# Fitting a Minibinder to Flagellar FliJ

Our target is the flagellar protein FliJ, from Pseudomonadota: MALRSQRLHIVLTLAQRDEQKAAQRLATQRQRLSQTEGQLQQLQGYQLEYIEQLHRKGEAGVSARDWLNQQQFMARLETALGQQGRAVAQQQAEVERHISNWQQARARVKAIEAWLETIKAQEQLELGRKEQKALDELIQHYRSRGDID

We start from this 65-residue minibinder: MKKKKKKKLKKEFNRLKRIANREGKKLYKRAIKSGDPKDEKIFSKVIYFFYKLLYKAYRKIVKAQ

Structure prediction before any mutation:
Amino acid sequence: MALRSQRLHIVLTLAQRDEQKAAQRLATQRQRLSQTEGQLQQLQGYQLEYIEQLHRKGEAGVSARDWLNQQQFMARLETALGQQGRAVAQQQAEVERHISNWQQARARVKAIEAWLETIKAQEQLELGRKEQKALDELIQHYRSRGDID
Amino acid sequence: MKKKKKKKLKKEFNRLKRIANREGKKLYKRAIKSGDPKDEKIFSKVIYFFYKLLYKAYRKIVKAQ
Repeated sequence: MALRSQRLHIVLTLAQRDEQKAAQRLATQRQRLSQTEGQLQQLQGYQLEYIEQLHRKGEAGVSARDWLNQQQFMARLETALGQQGRAVAQQQAEVERHISNWQQARARVKAIEAWLETIKAQEQLELGRKEQKALDELIQHYRSRGDID
Repeated sequence: MKKKKKKKLKKEFNRLKRIANREGKKLYKRAIKSGDPKDEKIFSKVIYFFYKLLYKAYRKIVKAQ
């Protein structure tokens, strides 16, 4: 019959694997967020550069045709910035959910670890009591027969 | 404090952009309808003025980081 600590150790091993998987998912999601944030920063840089170019080139004169093209491109860039900003916000929320999932898995590991320590202590006390009882009975048996000192 | 200042600067940039677009549309329609070189020069000068204001306003937002 397997000891309770041996069965609980199997449960601990499985919980540790679940925590490791949750940590890996969190790390992956953080990398995705970082990439999406980098893309937002690049779009913001493009917008600044474009506004600067409009200012610099505008000194020579802005034609009506150029102005229409510039307004269309500016609107497309603002749309892309809005879309990327929402993607960052969505991925920030995903990271928070993955942090919560990882924290729950870690808390389970810690609970099982504490439980295992309690069970091991109980098993050692029970084993010690059984060994002492068996020794006491053996000694009593030989003393009643006169076989030992 | 910095988040509040940045929001105010973004609000001012958006206000300038709306004005530039509205007045730019008026001057654009005038320039293409009349075909008058004076109207085209006025359009070009006003658009340049707005691009300068937009650039300055945007730089303030970036520096508020």

Picture the site as two target helices joined by a loop. One presents Leu48, Ile51 and His55, the loop carries Val62, and the other presents Ala64, Trp67 and Met74. The binder lays two helices of its own against them.

Every structure and outcome here is a computer prediction, and no binding has been measured. Each variant makes several swaps in the baseline, the best binder so far.

## Around the target's Trp67 and Ile51

We begin with F13L, G24F and K25M. The binder's Phe13 rests on target Ile51, while Gly24 grazes target Trp67 and Lys25 lies against it. The variant is predicted to weaken binding sharply, and no reliable complex emerges. Perhaps a ring cannot fit where glycine sat.

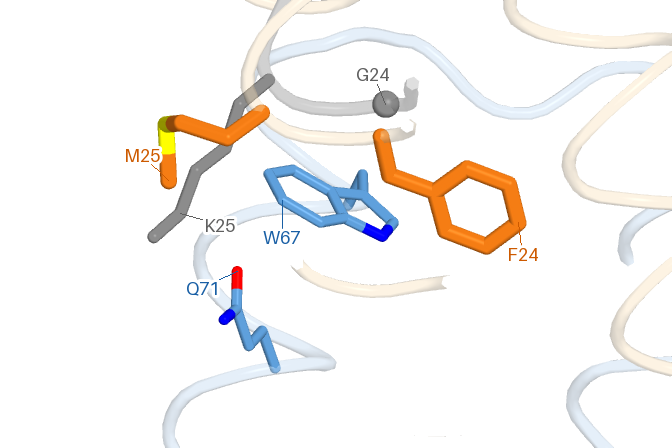
K25M and G24F near target Trp67 and Gln71, with old side chains gray, new ones orange and target residues blue. The close-ups each come from a single predicted structure, whose polar contacts are dashed; the text counts only contacts that most of the models share.

Now take K10F, K25L and Y58R. Lys10 has no steady partner, Lys25 meets target Trp67, and Tyr58 covers target Gln47, Leu48 and Ile51. These swaps are predicted to strengthen binding, and they enter the baseline. Arg58 keeps the target's Leu48 and Ile51 while hydrogen-bonding to its Gln47 and Gln44 backbone. Leu25 stays on target Trp67, and Phe10 brushes target Gln44. Arginine's long stem and polar tip may suit this mixed surface.

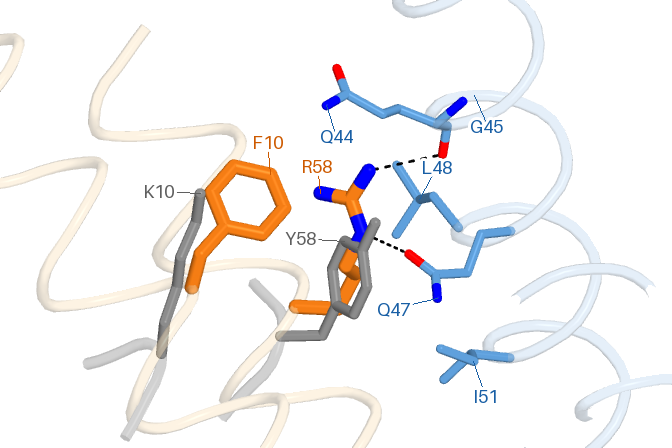
Y58R and K10F beside target Gln44, Gln47, Leu48 and Ile51.

## The target's loop and its flanks

Next come N21H, S44Y and Y48V. Asn21 skims target Trp67 and Gln71, Ser44 hydrogen-bonds to the target's Val62 backbone, and Tyr48 spans target His55, Gly58 and Glu59. Predicted binding weakens greatly, leaving no dependable arrangement. Tyrosine may be too bulky for serine's place beside the loop.

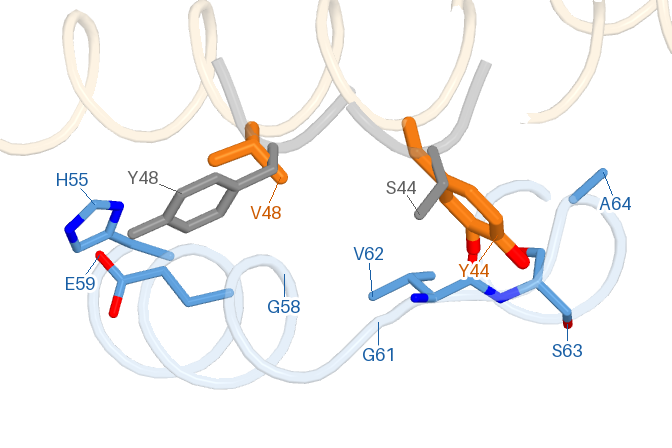
S44Y and Y48V near target His55, Gly58, Glu59 and Val62.

What about S44M, I47W and L54Y? Ser44 holds that backbone bond, Ile47 sits against target Val62 and Trp67, and the binder's Leu54 just reaches target Ile51. Binding is predicted to weaken severely. There is no convincing fit, plausibly because larger side chains crowd the interface.

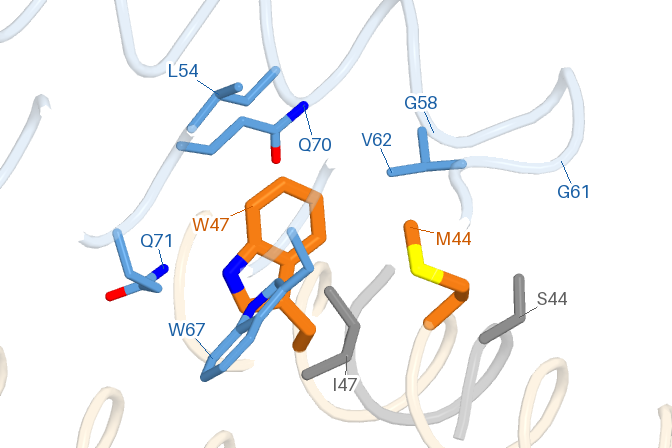
I47W and S44M near target Val62, Trp67 and Gln70.

Consider Y51M, Y55H and R58Q. Tyr51 contacts the target's Leu54, Val62 and Gln70, hydrogen-bonding to the last. Tyr55 covers target Ile51, Glu52 and His55, bonding to the glutamate, and Arg58 holds the patch around target Leu48. The prediction is much weaker binding, with no settled placement. Losing packing and hydrogen bonds together could explain it.

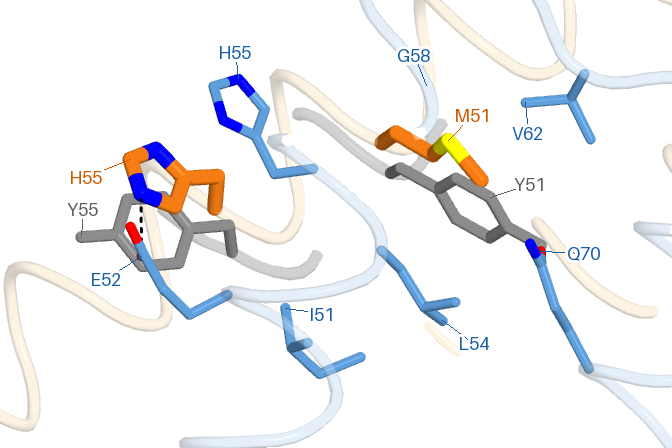
Y51M and Y55H with target Glu52, His55, Val62 and Gln70.

## Along both target helices

Our next variant combines K17A, L25K, Y28K and R58Y. Lys17 forms a salt bridge with target Glu78, Leu25 touches target Trp67, Tyr28 covers target Ala64, Trp67 and Leu68, and Arg58 lies on target Leu48 and Ile51. This is predicted to weaken binding. The salt bridge disappears, Lys28 misses target Leu68 and Tyr58 misses target Ile51, so the cost may be shared.

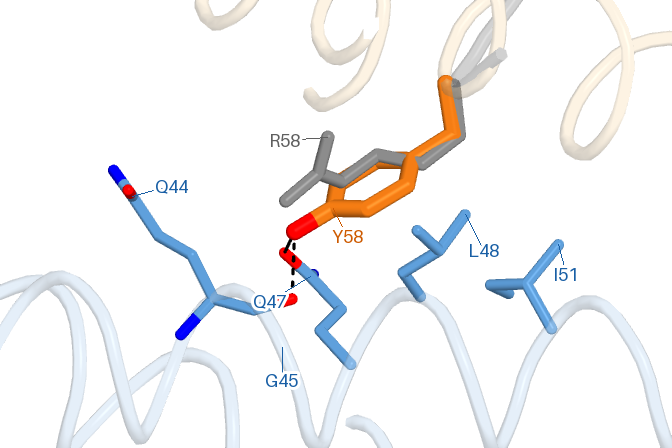
R58Y beside target Gln44, Gln47, Leu48 and Ile51.

With F10G, Y28K and Y51F, we alter a light touch on target Gln44, the cover over target Trp67 and Leu68, and the ring bonded to target Gln70. A large weakening is predicted, without a trustworthy complex. Phenylalanine lacks tyrosine's hydroxyl, but glycine could also loosen the binder's helix.

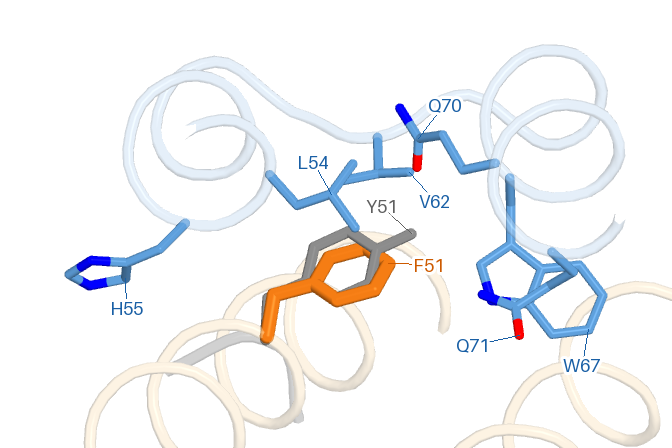
Y51F overlaid on the baseline's pose, near target Leu54, Val62 and Gln70.

Then we have A20E, Y28A, Y48S and V62I. Ala20 has no steady partner, Tyr28 and Tyr48 flank the target's loop, and the binder's Val62 meets target Leu48. Modelled binding weakens. Glu20 hydrogen-bonds to target Trp67 and Ser48 to the target's Gly58 backbone, but Ser44, Ile47 and Tyr51 all lose target Val62. That lost grip probably outweighs the gains.

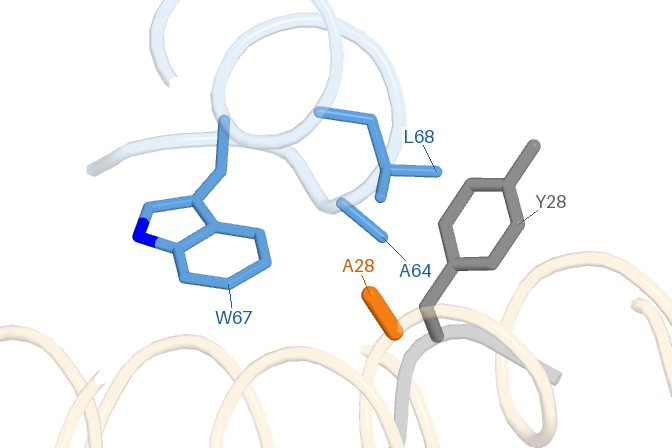
Y28A facing target Ala64, Trp67 and Leu68.

Turn to K17R, G24A, Y28I and K52D. Lys17 pairs with target Glu78, Gly24 and Tyr28 border target Trp67, and Lys52 leans on target His55. The set is predicted to weaken binding. Arg17 adds target Met74, Ala24 presses on the tryptophan, and Asp52 bonds to the histidine. However, Ile28 misses the tryptophan and Arg58 loses its backbone bond, leaving the cause unclear.

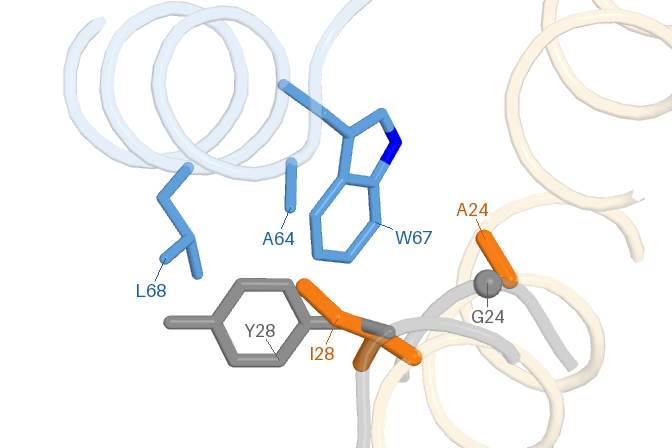
Y28I and G24A with target Ala64, Trp67 and Leu68.

Suppose we make F43A, S44A, Y51L and L54V. Phe43 rests on target Ala64 and Trp67, Ser44 and Tyr51 hold target Val62, and the binder's Leu54 grazes target Ile51. Binding is expected to weaken drastically, and the binder finds no reliable position. Removing rings and hydroxyls probably strips away both packing and polar anchors.

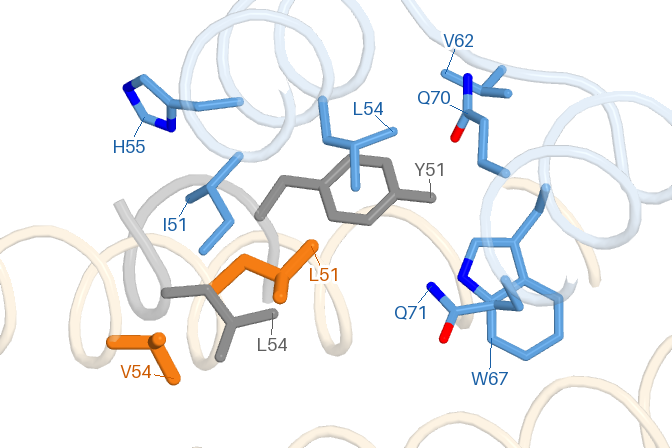
Y51L and L54V near target Ile51, Val62 and Gln70.

Here are K11R, F13L, K17L and N21K. Lys11 has no steady partner, Phe13 touches target Gln47 and Ile51, Lys17 pairs with target Glu78, and Asn21 skims target Trp67 and Gln71. Predicted binding strengthens, and this becomes the baseline. Leu13 keeps target Ile51, while Leu17 trades the salt bridge for target Met74. Elsewhere, Phe10 settles onto target Gln44 and Leu48, and Glu40 bonds to the target's Ala64 backbone. A few contacts lapse, but the new nonpolar packing may more than compensate.

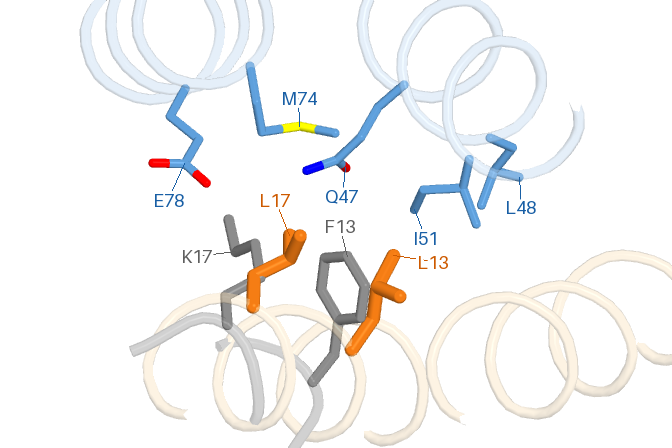
F13L and K17L near target Ile51, Met74 and Glu78.

## From the target's His55 to the rim

Now try G24M, L54F and Y55Q. The binder's Gly24 and Leu54 lightly touch target Trp67 and Ile51 respectively, and Tyr55 covers target Glu52 and His55. Predicted binding is essentially unchanged, so the baseline stays. Met24 and Phe54 pack more fully, but Gln55 loses the glutamate and Leu17 loses target Met74. The changes may simply cancel.

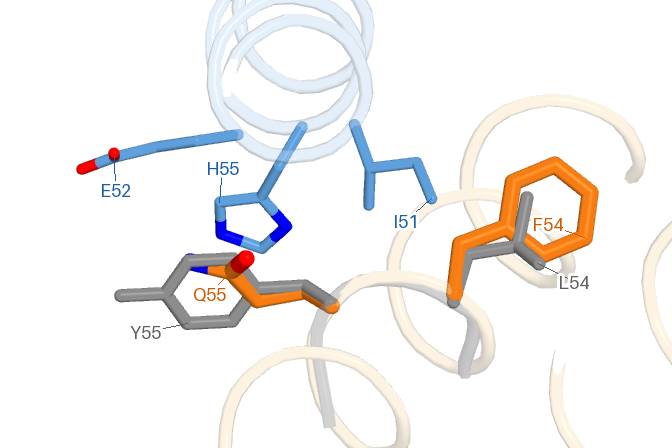
Y55Q and L54F beside target Ile51, Glu52 and His55.

In N14K, Y28A, I32Q and I42Y, the substantial contact at stake is Tyr28's, with target Ala64, Trp67 and Leu68. The other positions touch faintly at most. Binding is predicted to hold level, and we keep the baseline. Ala28 only brushes target Ala64, suggesting that the ring is dispensable here.

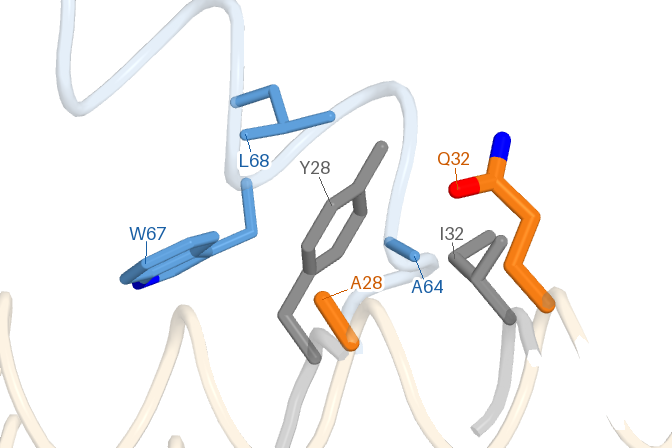
Y28A and I32Q near target Ala64, Trp67 and Leu68.

Next are F10W, L17K, K52M and I61H. Phe10 and Ile61 share target Leu48, Leu17 meets target Met74, and Lys52 meets target His55. The variant is predicted to weaken binding. Lys17 regains target Glu78 but leaves the methionine, and Glu40 loses its backbone bond. The other swaps keep their partners, though polar histidine may suit the target's leucine less well.

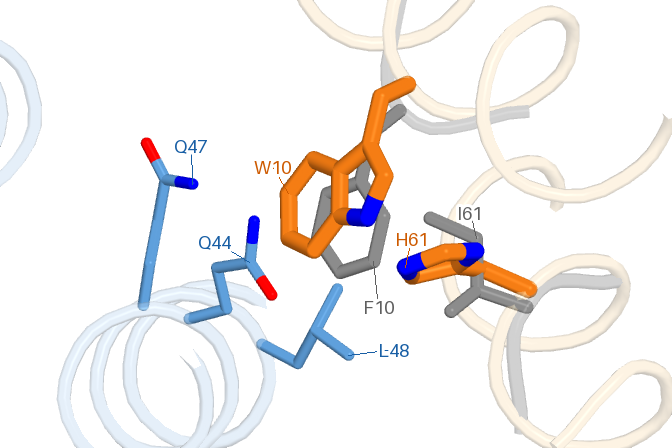
F10W and I61H with target Gln44, Gln47 and Leu48.

What happens with L13V, F43M and Y55P? Leu13 touches target Ile51, Phe43 target Ala64 and Trp67, and Tyr55 target Glu52 and His55. Computed binding weakens steeply, with no credible complex. Proline is a natural suspect, since it interrupts a helix's backbone hydrogen bonds.

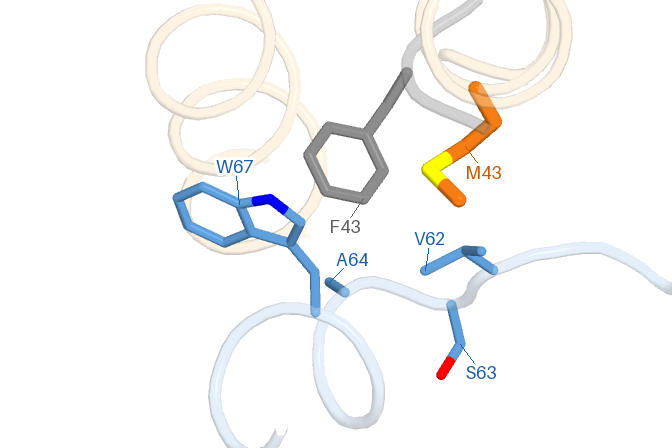
F43M overlaid on the baseline's pose, near target Ala64 and Trp67.

## Around the target's Gly58 and Met74

Take L17M, Y28V, S34T and Y48S. Leu17 meets target Met74, Tyr28 covers the target's Trp67 patch, Ser34 has no steady partner, and Tyr48 lies over target Gly58 and Glu59. Little change in binding is predicted, and the baseline stands. Met17 keeps the methionine contact, while Val28 reaches only target Ala64. Ser48 hydrogen-bonds to the target's Gly58 backbone, perhaps making up for the missing ring.

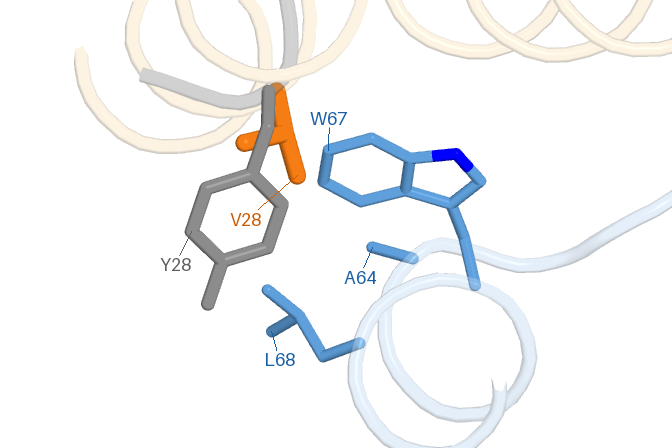
Y28V facing target Ala64, Trp67 and Leu68.

Another variant carries L13S, N14R, L17Y and Y48L. The old residues meet, respectively, the target's Ile51, Gln47 (faintly), Met74, and Gly58 with Glu59. Together the swaps are predicted to weaken binding. Arg14 gains a salt bridge to target Glu78 and Tyr17 a hydrogen bond to target Gln71, but Ser13 and Phe10 lose their packing. That nonpolar cover may matter more.

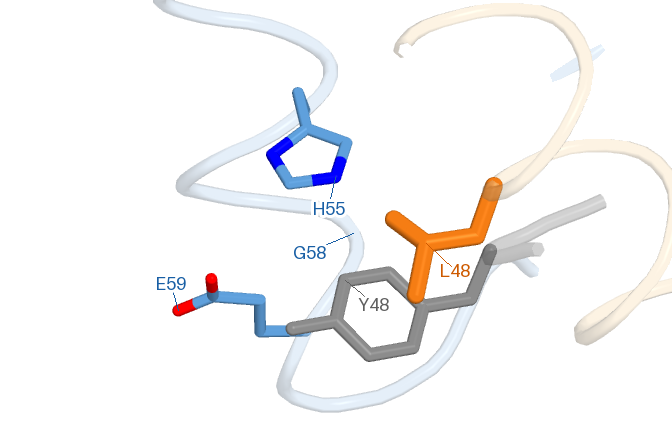
Y48L beside target His55, Gly58 and Glu59.

Now consider R18K, K45R, Y48S and Q65S. Arg18 and Lys45 lack steady partners, Tyr48 covers target Gly58 and Glu59, and Gln65 grazes target Leu48. Predicted binding stays about the same, and the swaps are not kept. Ser48 again bonds to the target's Gly58 backbone, apparently a fair trade, while the others make no lasting contact.

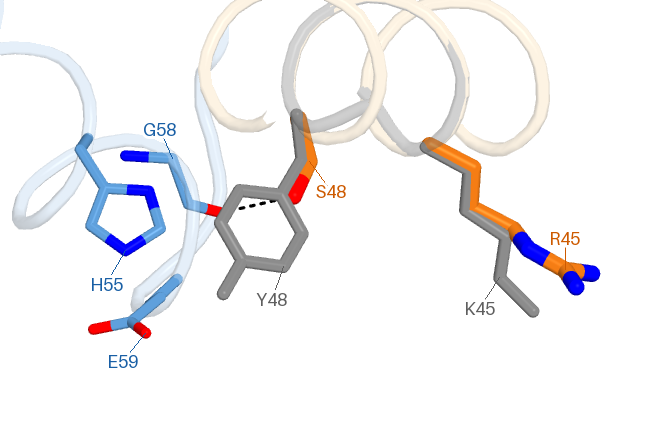
Y48S and K45R with target His55, Gly58 and Glu59.

## The whole interface

The best design carries K10F, K11R, F13L, K17L, N21K, K25L and Y58R, which together are predicted to strengthen binding greatly over the start: MKKKKKKKLFRELNRLLRIAKREGLKLYKRAIKSGDPKDEKIFSKVIYFFYKLLYKARRKIVKAQ

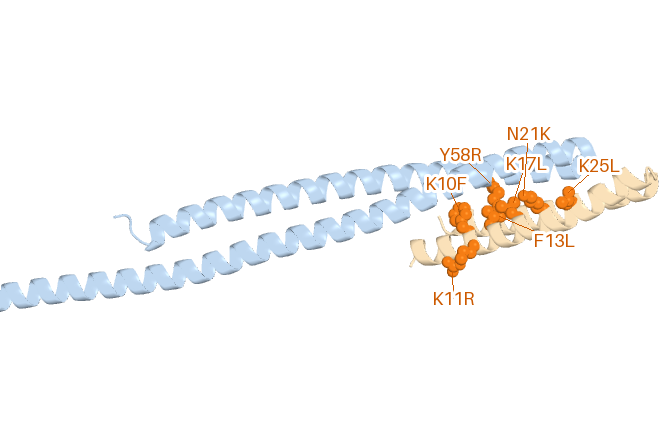
The final complex, with the target pale blue, the binder pale orange and side chains that differ from the start as orange spheres.

So what does FliJ want? Around its loop, the predictions favor a binder with aromatic Phe43, aliphatic Ile47, a small Ser44 bonding to the target's Val62 backbone, and Tyr51 bonding to target Gln70. Because swaps always come in groups, these individual roles remain inferences.

Farther out, they favor nonpolar side chains at binder positions 10, 13, 17, 25 and 61, covering target Leu48, Ile51, Met74 and Trp67. They also favor Arg58, which in the final complex lies on the target's Leu48 and Ile51, bonds to its Leu48 backbone and forms a salt bridge with its Glu52. Binder positions 28 and 48 can accept smaller residues in this design.

The predictions argue against crowding the loop, stripping its neighboring anchors, putting proline in a contact helix, or giving up nonpolar packing for extra polar bonds at the rim.